Q: The target is an ArsR family transcriptional regulator from Methanothrix harundinacea, possibly just one domain of it: MSDPFRLAILQLLREGELCVCEIMTAFDKPQSSTSHHLSILKRASLVKERKDGKWSRYRLSEGAVIEMMNLARLLTGD

The starting binder is a nanobody: QVQLQESGGGLVQPGGSLRLSCAASGTLIRLLALGWYRQAPGKERELVASISTRDRTYYAESVEGRFTISRDNVKNTLYLQMNSLKPEDTAMYYCRDLRRLSWGQGTQVTVSS

A model of the two together, with the target as the first chain:
Amino acid sequence: MSDPFRLAILQLLREGELCVCEIMTAFDKPQSSTSHHLSILKRASLVKERKDGKWSRYRLSEGAVIEMMNLARLLTGD
Amino acid sequence: QVQLQESGGGLVQPGGSLRLSCAASGTLIRLLALGWYRQAPGKERELVASISTRDRTYYAESVEGRFTISRDNVKNTLYLQMNSLKPEDTAMYYCRDLRRLSWGQGTQVTVSS
């Protein structure tokens, strides 16, 4: 979890479940790059995928919510 | 403080058109990645259209070819042009900064004969 873009994706997902289209538009990134990073996060069990028609949706896993709370504390406190 | 205010909703007949506006204050709209969402009664809020900071656009399949998202950087306003309106387009419409957690009051669009 050291890649800045993957960290930004995780922080955005604190807002709730988002589709790939929302994530790629929010950061103005191509679908291929966005999907690549999301697959890395999924393999790391930090996000969960739900297929919803044309676009997959992603949400933080339960463990990632805890890690994001701890990471946010470190970034704002440290 | 960034604020977004929706307007332009109303009652229209099927086949009609409306243009929704989303006026931004507290920032320049060209700096935002923005989306239009809608929520019909009893349904989840859904993304209708979005536009990136580099003007890349996305449309939900249900509105593609009928709706156009755009922005006017001089007026600092986001637009949604809605053509060929159908009863199933009836919903509260919201604009949102895709990178921030905030929702306005929305603007109601009602399509009925």

Where do they meet?

A: Every structure and binding outcome here is a computed prediction, not an assay result. Numbering runs sequentially along each chain, without an antibody scheme.

The site includes the target's helical residues Glu15, Cys21, Glu22, Thr25, Ala26 and Phe27, with Asp28 in a loop and Trp55 in a strand. It combines acidic side chains with small and aromatic ones. The binder's CDR2 meets Cys21, Thr25, Asp28 and Trp55, while CDR3 meets Glu15 and the stretch from Thr25 to Phe27. CDR1 touches Ala26, and the framework contacts Glu22.

Q: Taking that nanobody as the parent sequence, is Ala33Thr a good or bad idea for binding?

A: A bad idea; predicted binding drops. The binder's Ala33, in CDR1, rests against the target's Ala26. With threonine, the complex has no reliable modelled arrangement. Its branched, polar side chain may fit poorly where a methyl group sufficed.

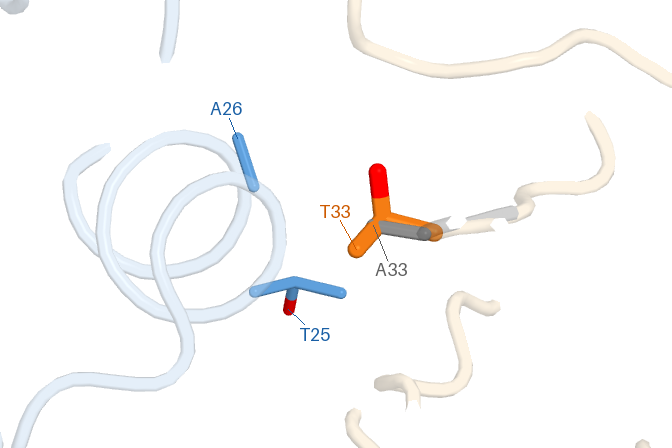
Ala33Thr is shown near target Thr25 and Ala26, with the old side chain gray, the new one orange and the target's residues blue. Each close-up shows one of several predicted models, with close polar atoms joined by dashes; some don't hold up in repeat predictions, and the text doesn't count them.

Q: How does the variant with Ser52His and Leu98Gly fare against the parent sequence?

A: It is predicted to fare far worse. In the parent sequence, Ser52 of CDR2 sits against the target's Thr25 and Asp28 and hydrogen-bonds to Asp28. Leu98 of CDR3 covers the target's Thr25 and Ala26. The variant cannot be placed with confidence, and this pair alone does not reveal which mutation is responsible.

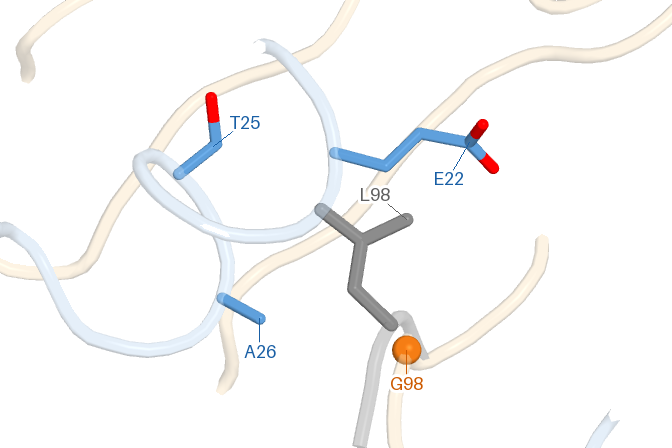
Leu98Gly is shown near target Glu22, Thr25 and Ala26, with the variant laid onto the parent's pose.

Q: Does Leu32Ile push affinity up or down?

A: Neither direction, the predictions suggest, so the parent sequence stays. Neither side chain at this CDR1 position keeps a steady hold on the target. The binder's Tyr37 loses its packing against the target's Glu22, at no evident cost.

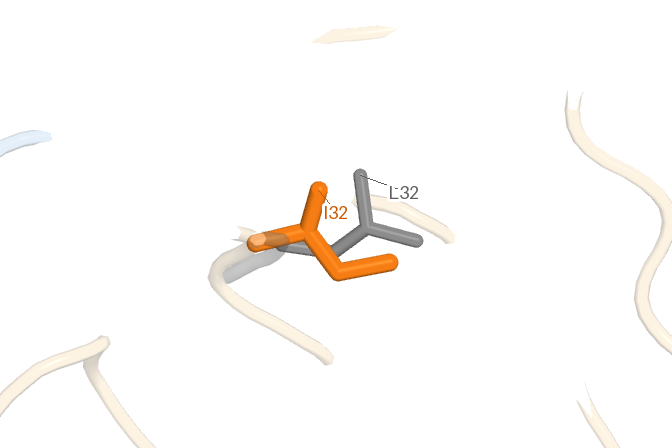
Leu32Ile is shown with no target residue close enough to draw.

Q: Is binding worse or better with Ser52His alone?

A: Far worse, as modelled, and the binder's position becomes uncertain. Serine offers the target's Asp28 a hydrogen bond while taking little room beside Thr25. Histidine can also donate hydrogen bonds, but its ring is probably too large here.

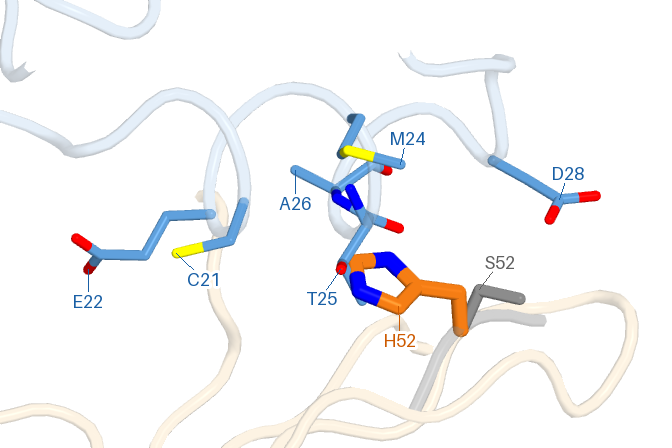
Ser52His is overlaid on the parent's pose, among target residues including Met24, Thr25 and Asp28.

Q: Is Leu98Gly alone likely to make the binder stickier?

A: No, it is expected to be far less sticky, and no dependable binding geometry emerges. Glycine removes the side chain covering the target's Thr25 and Ala26, presumably sacrificing hydrophobic packing against their methyl groups. Each half of the earlier pair is therefore damaging by itself.

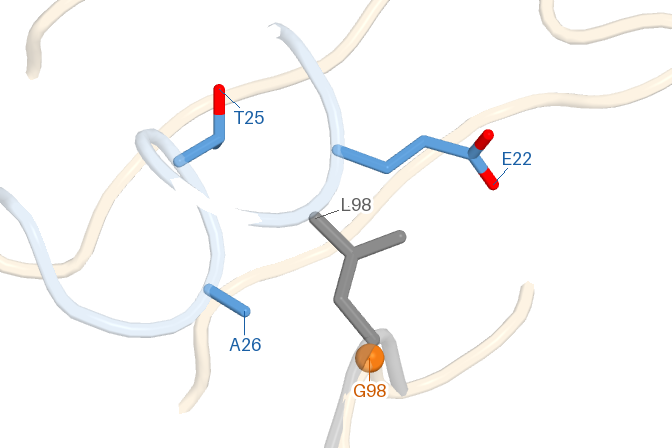
Leu98Gly is overlaid on the parent's pose beside target Glu22, Thr25 and Ala26.

Q: Thr53Val with Arg96Lys: good idea or bad?

A: A good idea; predicted affinity rises, and this becomes the parent sequence. In CDR2, Thr53 only grazes the target's Asp28, whereas valine, similar in shape but nonpolar, packs against it. In CDR3, Lys96 keeps the salt bridge that arginine makes to the target's Glu15. Closer packing or a better-placed charge could help, but neither mutation can take the credit alone.

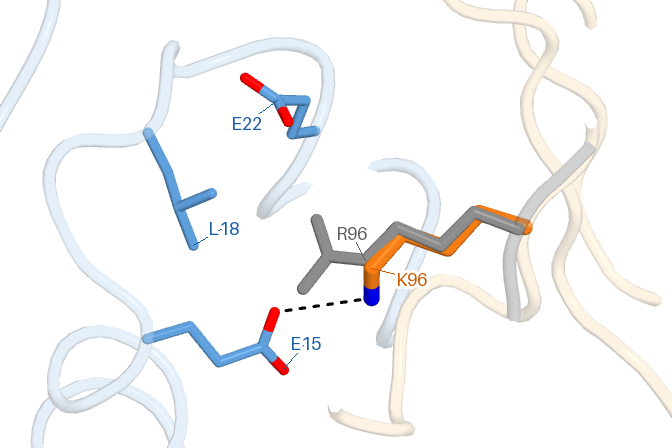
Arg96Lys is shown with target Glu15, Leu18 and Glu22.

Q: How does Ser52Asp compare with this parent sequence?

A: It fares far worse in the predictions, with no trustworthy placement on the target. Serine's hydroxyl hydrogen-bonds to the target's Asp28, whereas aspartate would bring a like charge next to it. Together with the histidine result, this suggests a need for a small, neutral donor.

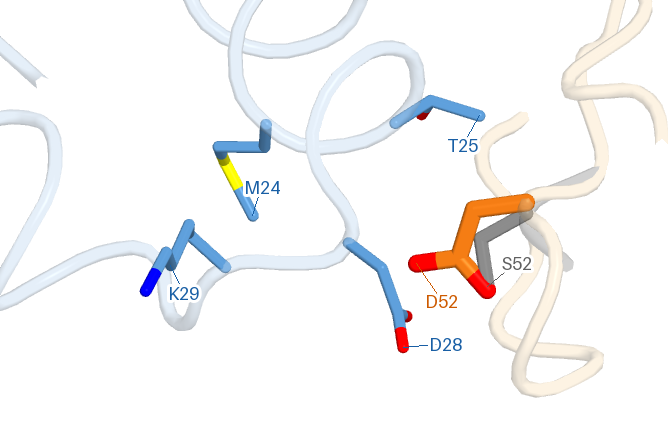
Ser52Asp is laid onto the parent's pose near target Met24, Thr25, Asp28 and Lys29.

Q: Would you say Val53Ala moves affinity up or down?

A: Down, as computed. Valine leans on the target's Asp28, while alanine makes no lasting contact. It seems too short to reach, and valine stays.

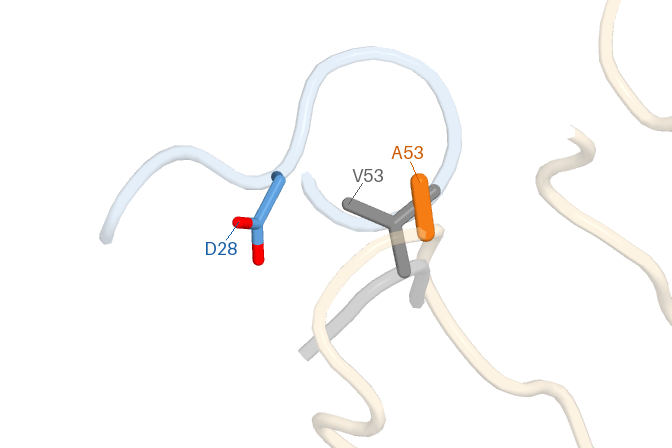
Val53Ala is shown beside target Asp28.

Q: Is binding worse or better with Arg56His and Lys96Arg together?

A: Predicted binding is worse. At position 56 in CDR2, a salt bridge to the target's Asp28 becomes a hydrogen bond. At 96, the restored arginine fails to hold the target's Glu15, although it does so in the starting binder. Losing either charge pair could explain the decline.

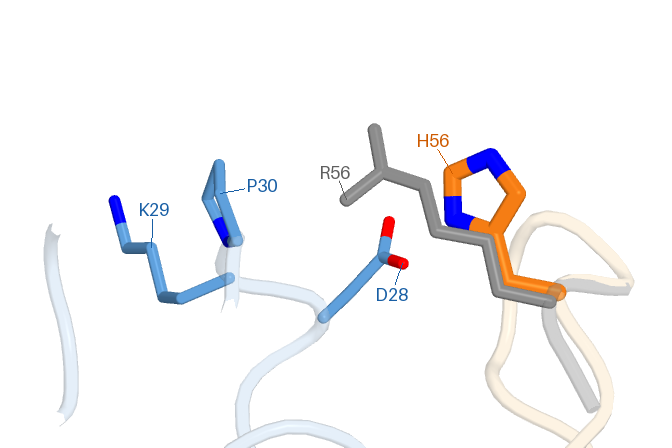
Arg56His is shown with target Asp28, Lys29 and Pro30.

Q: Is Ser50Leu likely to make the binder stickier?

A: Yes, it is predicted to be stickier, and it joins the parent sequence. Ser50 in CDR2 touches and hydrogen-bonds to the target's Thr25. Leucine gives up that bond but spreads across Cys21, Glu22 and Thr25. Broader nonpolar packing along the helix apparently outweighs the lost polar contact.

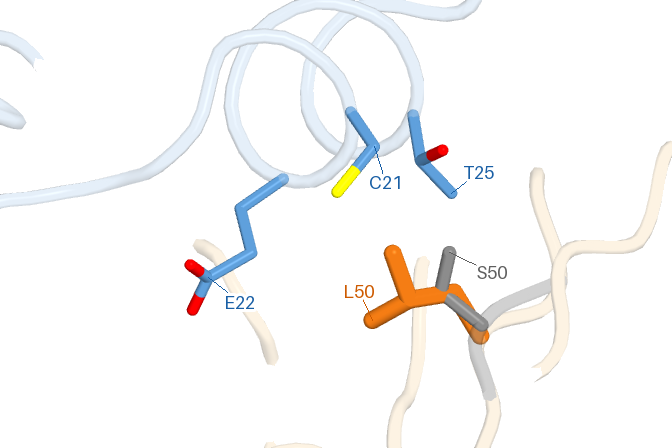
Ser50Leu is shown with target Cys21, Glu22 and Thr25.

Q: Is Leu98Pro a good or bad idea?

A: A bad idea; modelled binding drops sharply. Proline keeps leucine's contact with the target's Ala26 but loses Thr25. The binder's Ala33 shifts from Ala26 to Thr25, and its Arg99 gains a hydrogen bond to the Ala26 backbone, which evidently does not compensate. Proline's shorter reach and constrained backbone may both contribute.

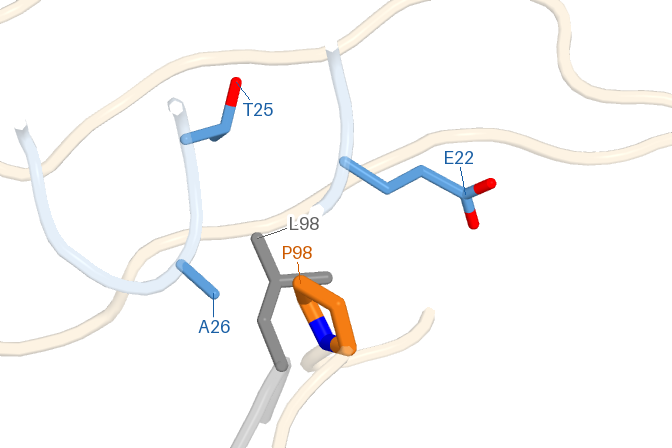
Leu98Pro is shown with target Glu22, Thr25 and Ala26.

Q: How does Leu50Gln fare against the parent sequence?

A: Far worse, by prediction. Glutamine hydrogen-bonds to the target's Thr25 and the backbone of Cys21, but retains leucine's packing only at Thr25. Polar groups must shed water to form such bonds, so nonpolar coverage is probably worth more here.

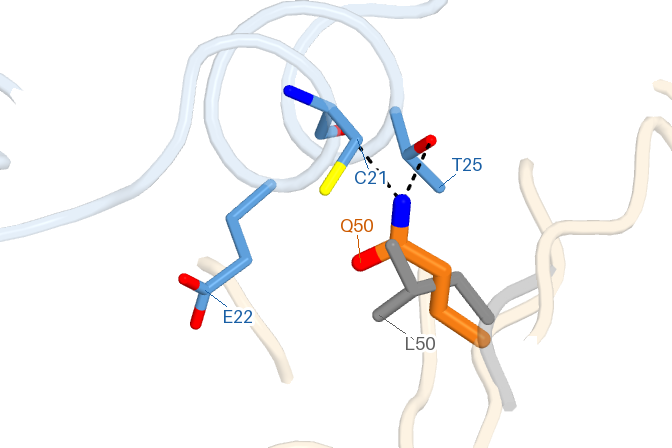
Leu50Gln is shown with target Cys21, Glu22 and Thr25.

Q: Do Ala33Pro and Leu101Tyr together push affinity up or down?

A: Predicted affinity stays about level, so neither is kept. Proline touches the target's Ala26 as alanine does, and tyrosine in CDR3 takes over leucine's contact with the target's Glu15. Position 33 may accept a compact nonpolar ring more readily than threonine, though paired mutations could mask each other.

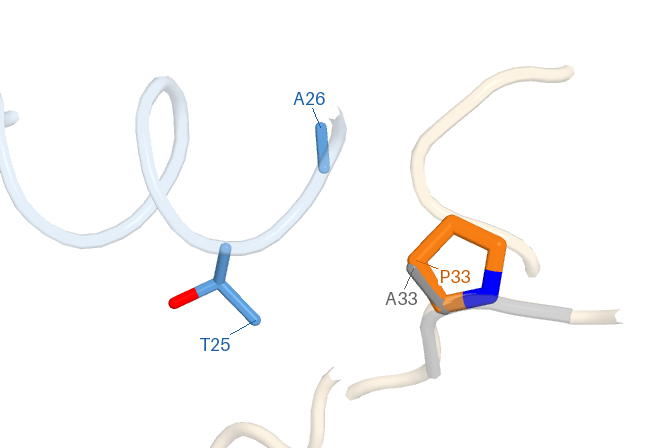
Ala33Pro is shown with target Thr25 and Ala26.

Q: Is binding worse or better with Arg56His alone?

A: Neither; computed binding is about unchanged, and arginine stays. A hydrogen bond again replaces the salt bridge to the target's Asp28, and appears sufficient. That points to Lys96Arg as the likelier cause of the earlier pair's decline, although the parent sequence has since gained Leu50.

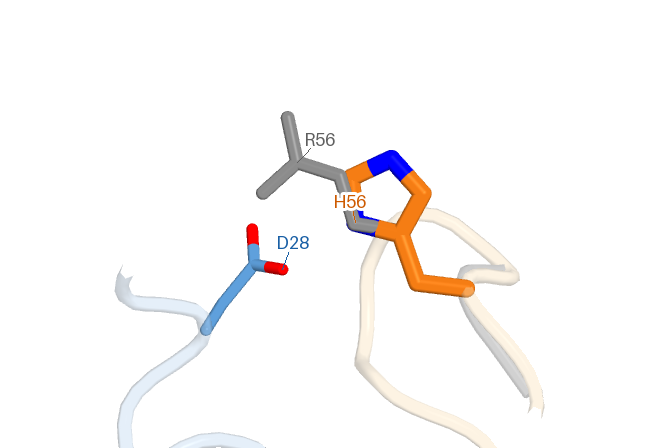
Arg56His is shown beside target Asp28.

Q: Are Ile51Val and Leu101Trp likely to make the binder stickier?

A: No, binding is expected to stay much the same, and neither is carried forward. At position 51 in CDR2, either residue only brushes the target's Thr25. Tryptophan keeps the contact with the target's Glu15 and extends to Arg14, without apparent benefit in this pair.

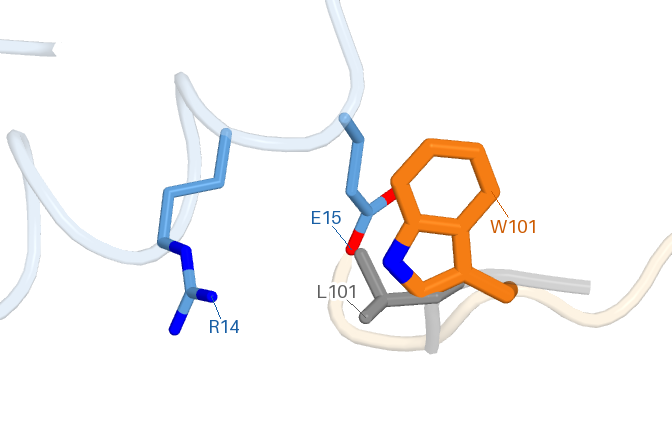
Leu101Trp is shown with target Arg14 and Glu15.

Q: Leu101Gly: good idea or bad?

A: A good idea; predicted affinity rises, and this becomes the parent sequence. Leucine lies against the target's Glu15, while glycine hardly reaches it, so the contacts do not explain the gain. Glycine might let CDR3 settle more comfortably, but that is conjecture.

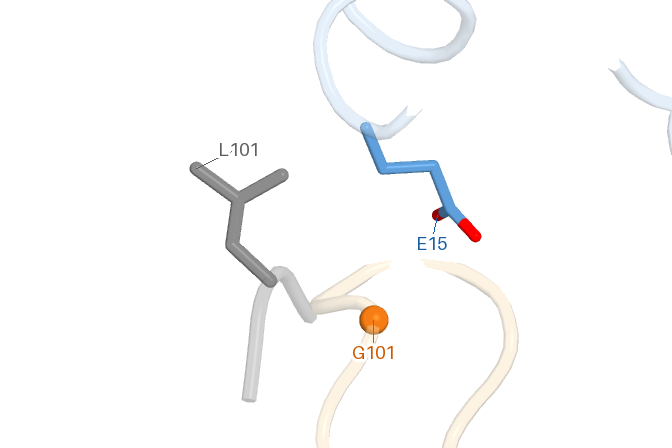
Leu101Gly is shown beside target Glu15.

Q: How does Leu98Tyr compare with that parent sequence?

A: It is predicted to fare far worse. Tyrosine keeps contact with the target's Ala26 and both touches and hydrogen-bonds to Glu22, but loses Thr25. The binder's Ala33 picks up Thr25, while its Arg99 loses its packing against Ala26 and Phe27. The large ring probably disturbs the neighbouring fit.

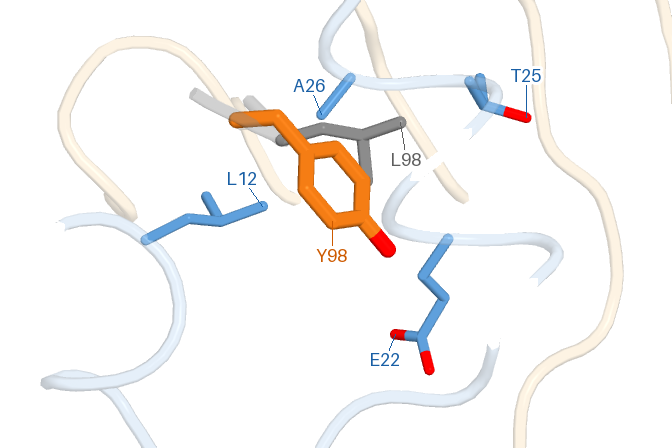
Leu98Tyr is shown with target Leu12, Glu22, Thr25 and Ala26.

Q: Which design comes out best overall?

A: The one carrying Ser50Leu, Thr53Val, Arg96Lys and Leu101Gly. It is predicted to bind far better than the starting nanobody, with a confidently modelled interface.

Its sequence is: QVQLQESGGGLVQPGGSLRLSCAASGTLIRLLALGWYRQAPGKERELVALISVRDRTYYAESVEGRFTISRDNVKNTLYLQMNSLKPEDTAMYYCKDLRRGSWGQGTQVTVSS

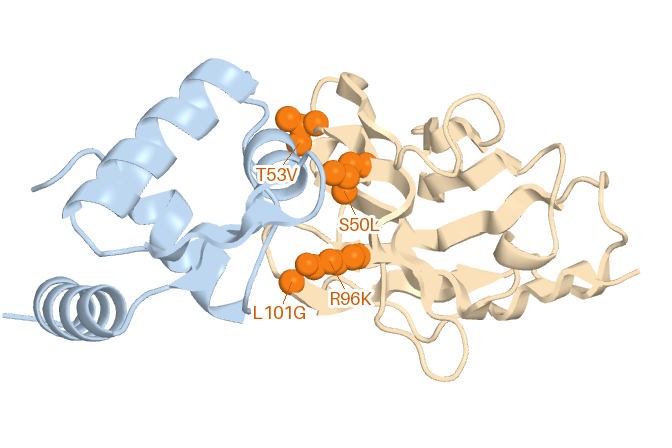
The whole complex is shown with the target pale blue, the binder pale orange and the side chains that differ from the start as orange spheres.

Q: What does this target want from a binder?

A: The predictions favor well-fitted aliphatic side chains on its helix. The binder's Leu50 covers the target's Cys21, Glu22 and Thr25, and Leu98 covers Thr25 and Ala26. A compact nonpolar residue at binder position 33 also suits Ala26.

Around the target's Asp28, they favor the binder's small hydrogen-bonding Ser52 and the packing of Val53, with either arginine or histidine at 56. Near the target's Glu15, lysine seems the preferred salt-bridge partner at binder position 96, and glycine is favored at 101.

Other contacts are untested by mutation: binder Tyr37 with target Glu22, binder Arg54 with Asp28, binder Tyr58 with Cys21 and Trp55, and binder Arg99 with Ala26 and Phe27.

In the binder, the predictions argue most strongly against glutamine at 50, histidine or aspartate at 52, and glycine, proline or tyrosine at 98. They also disfavor threonine at 33 and alanine at 53. Along this helix, new hydrogen bonds do not appear to make up for lost leucine packing.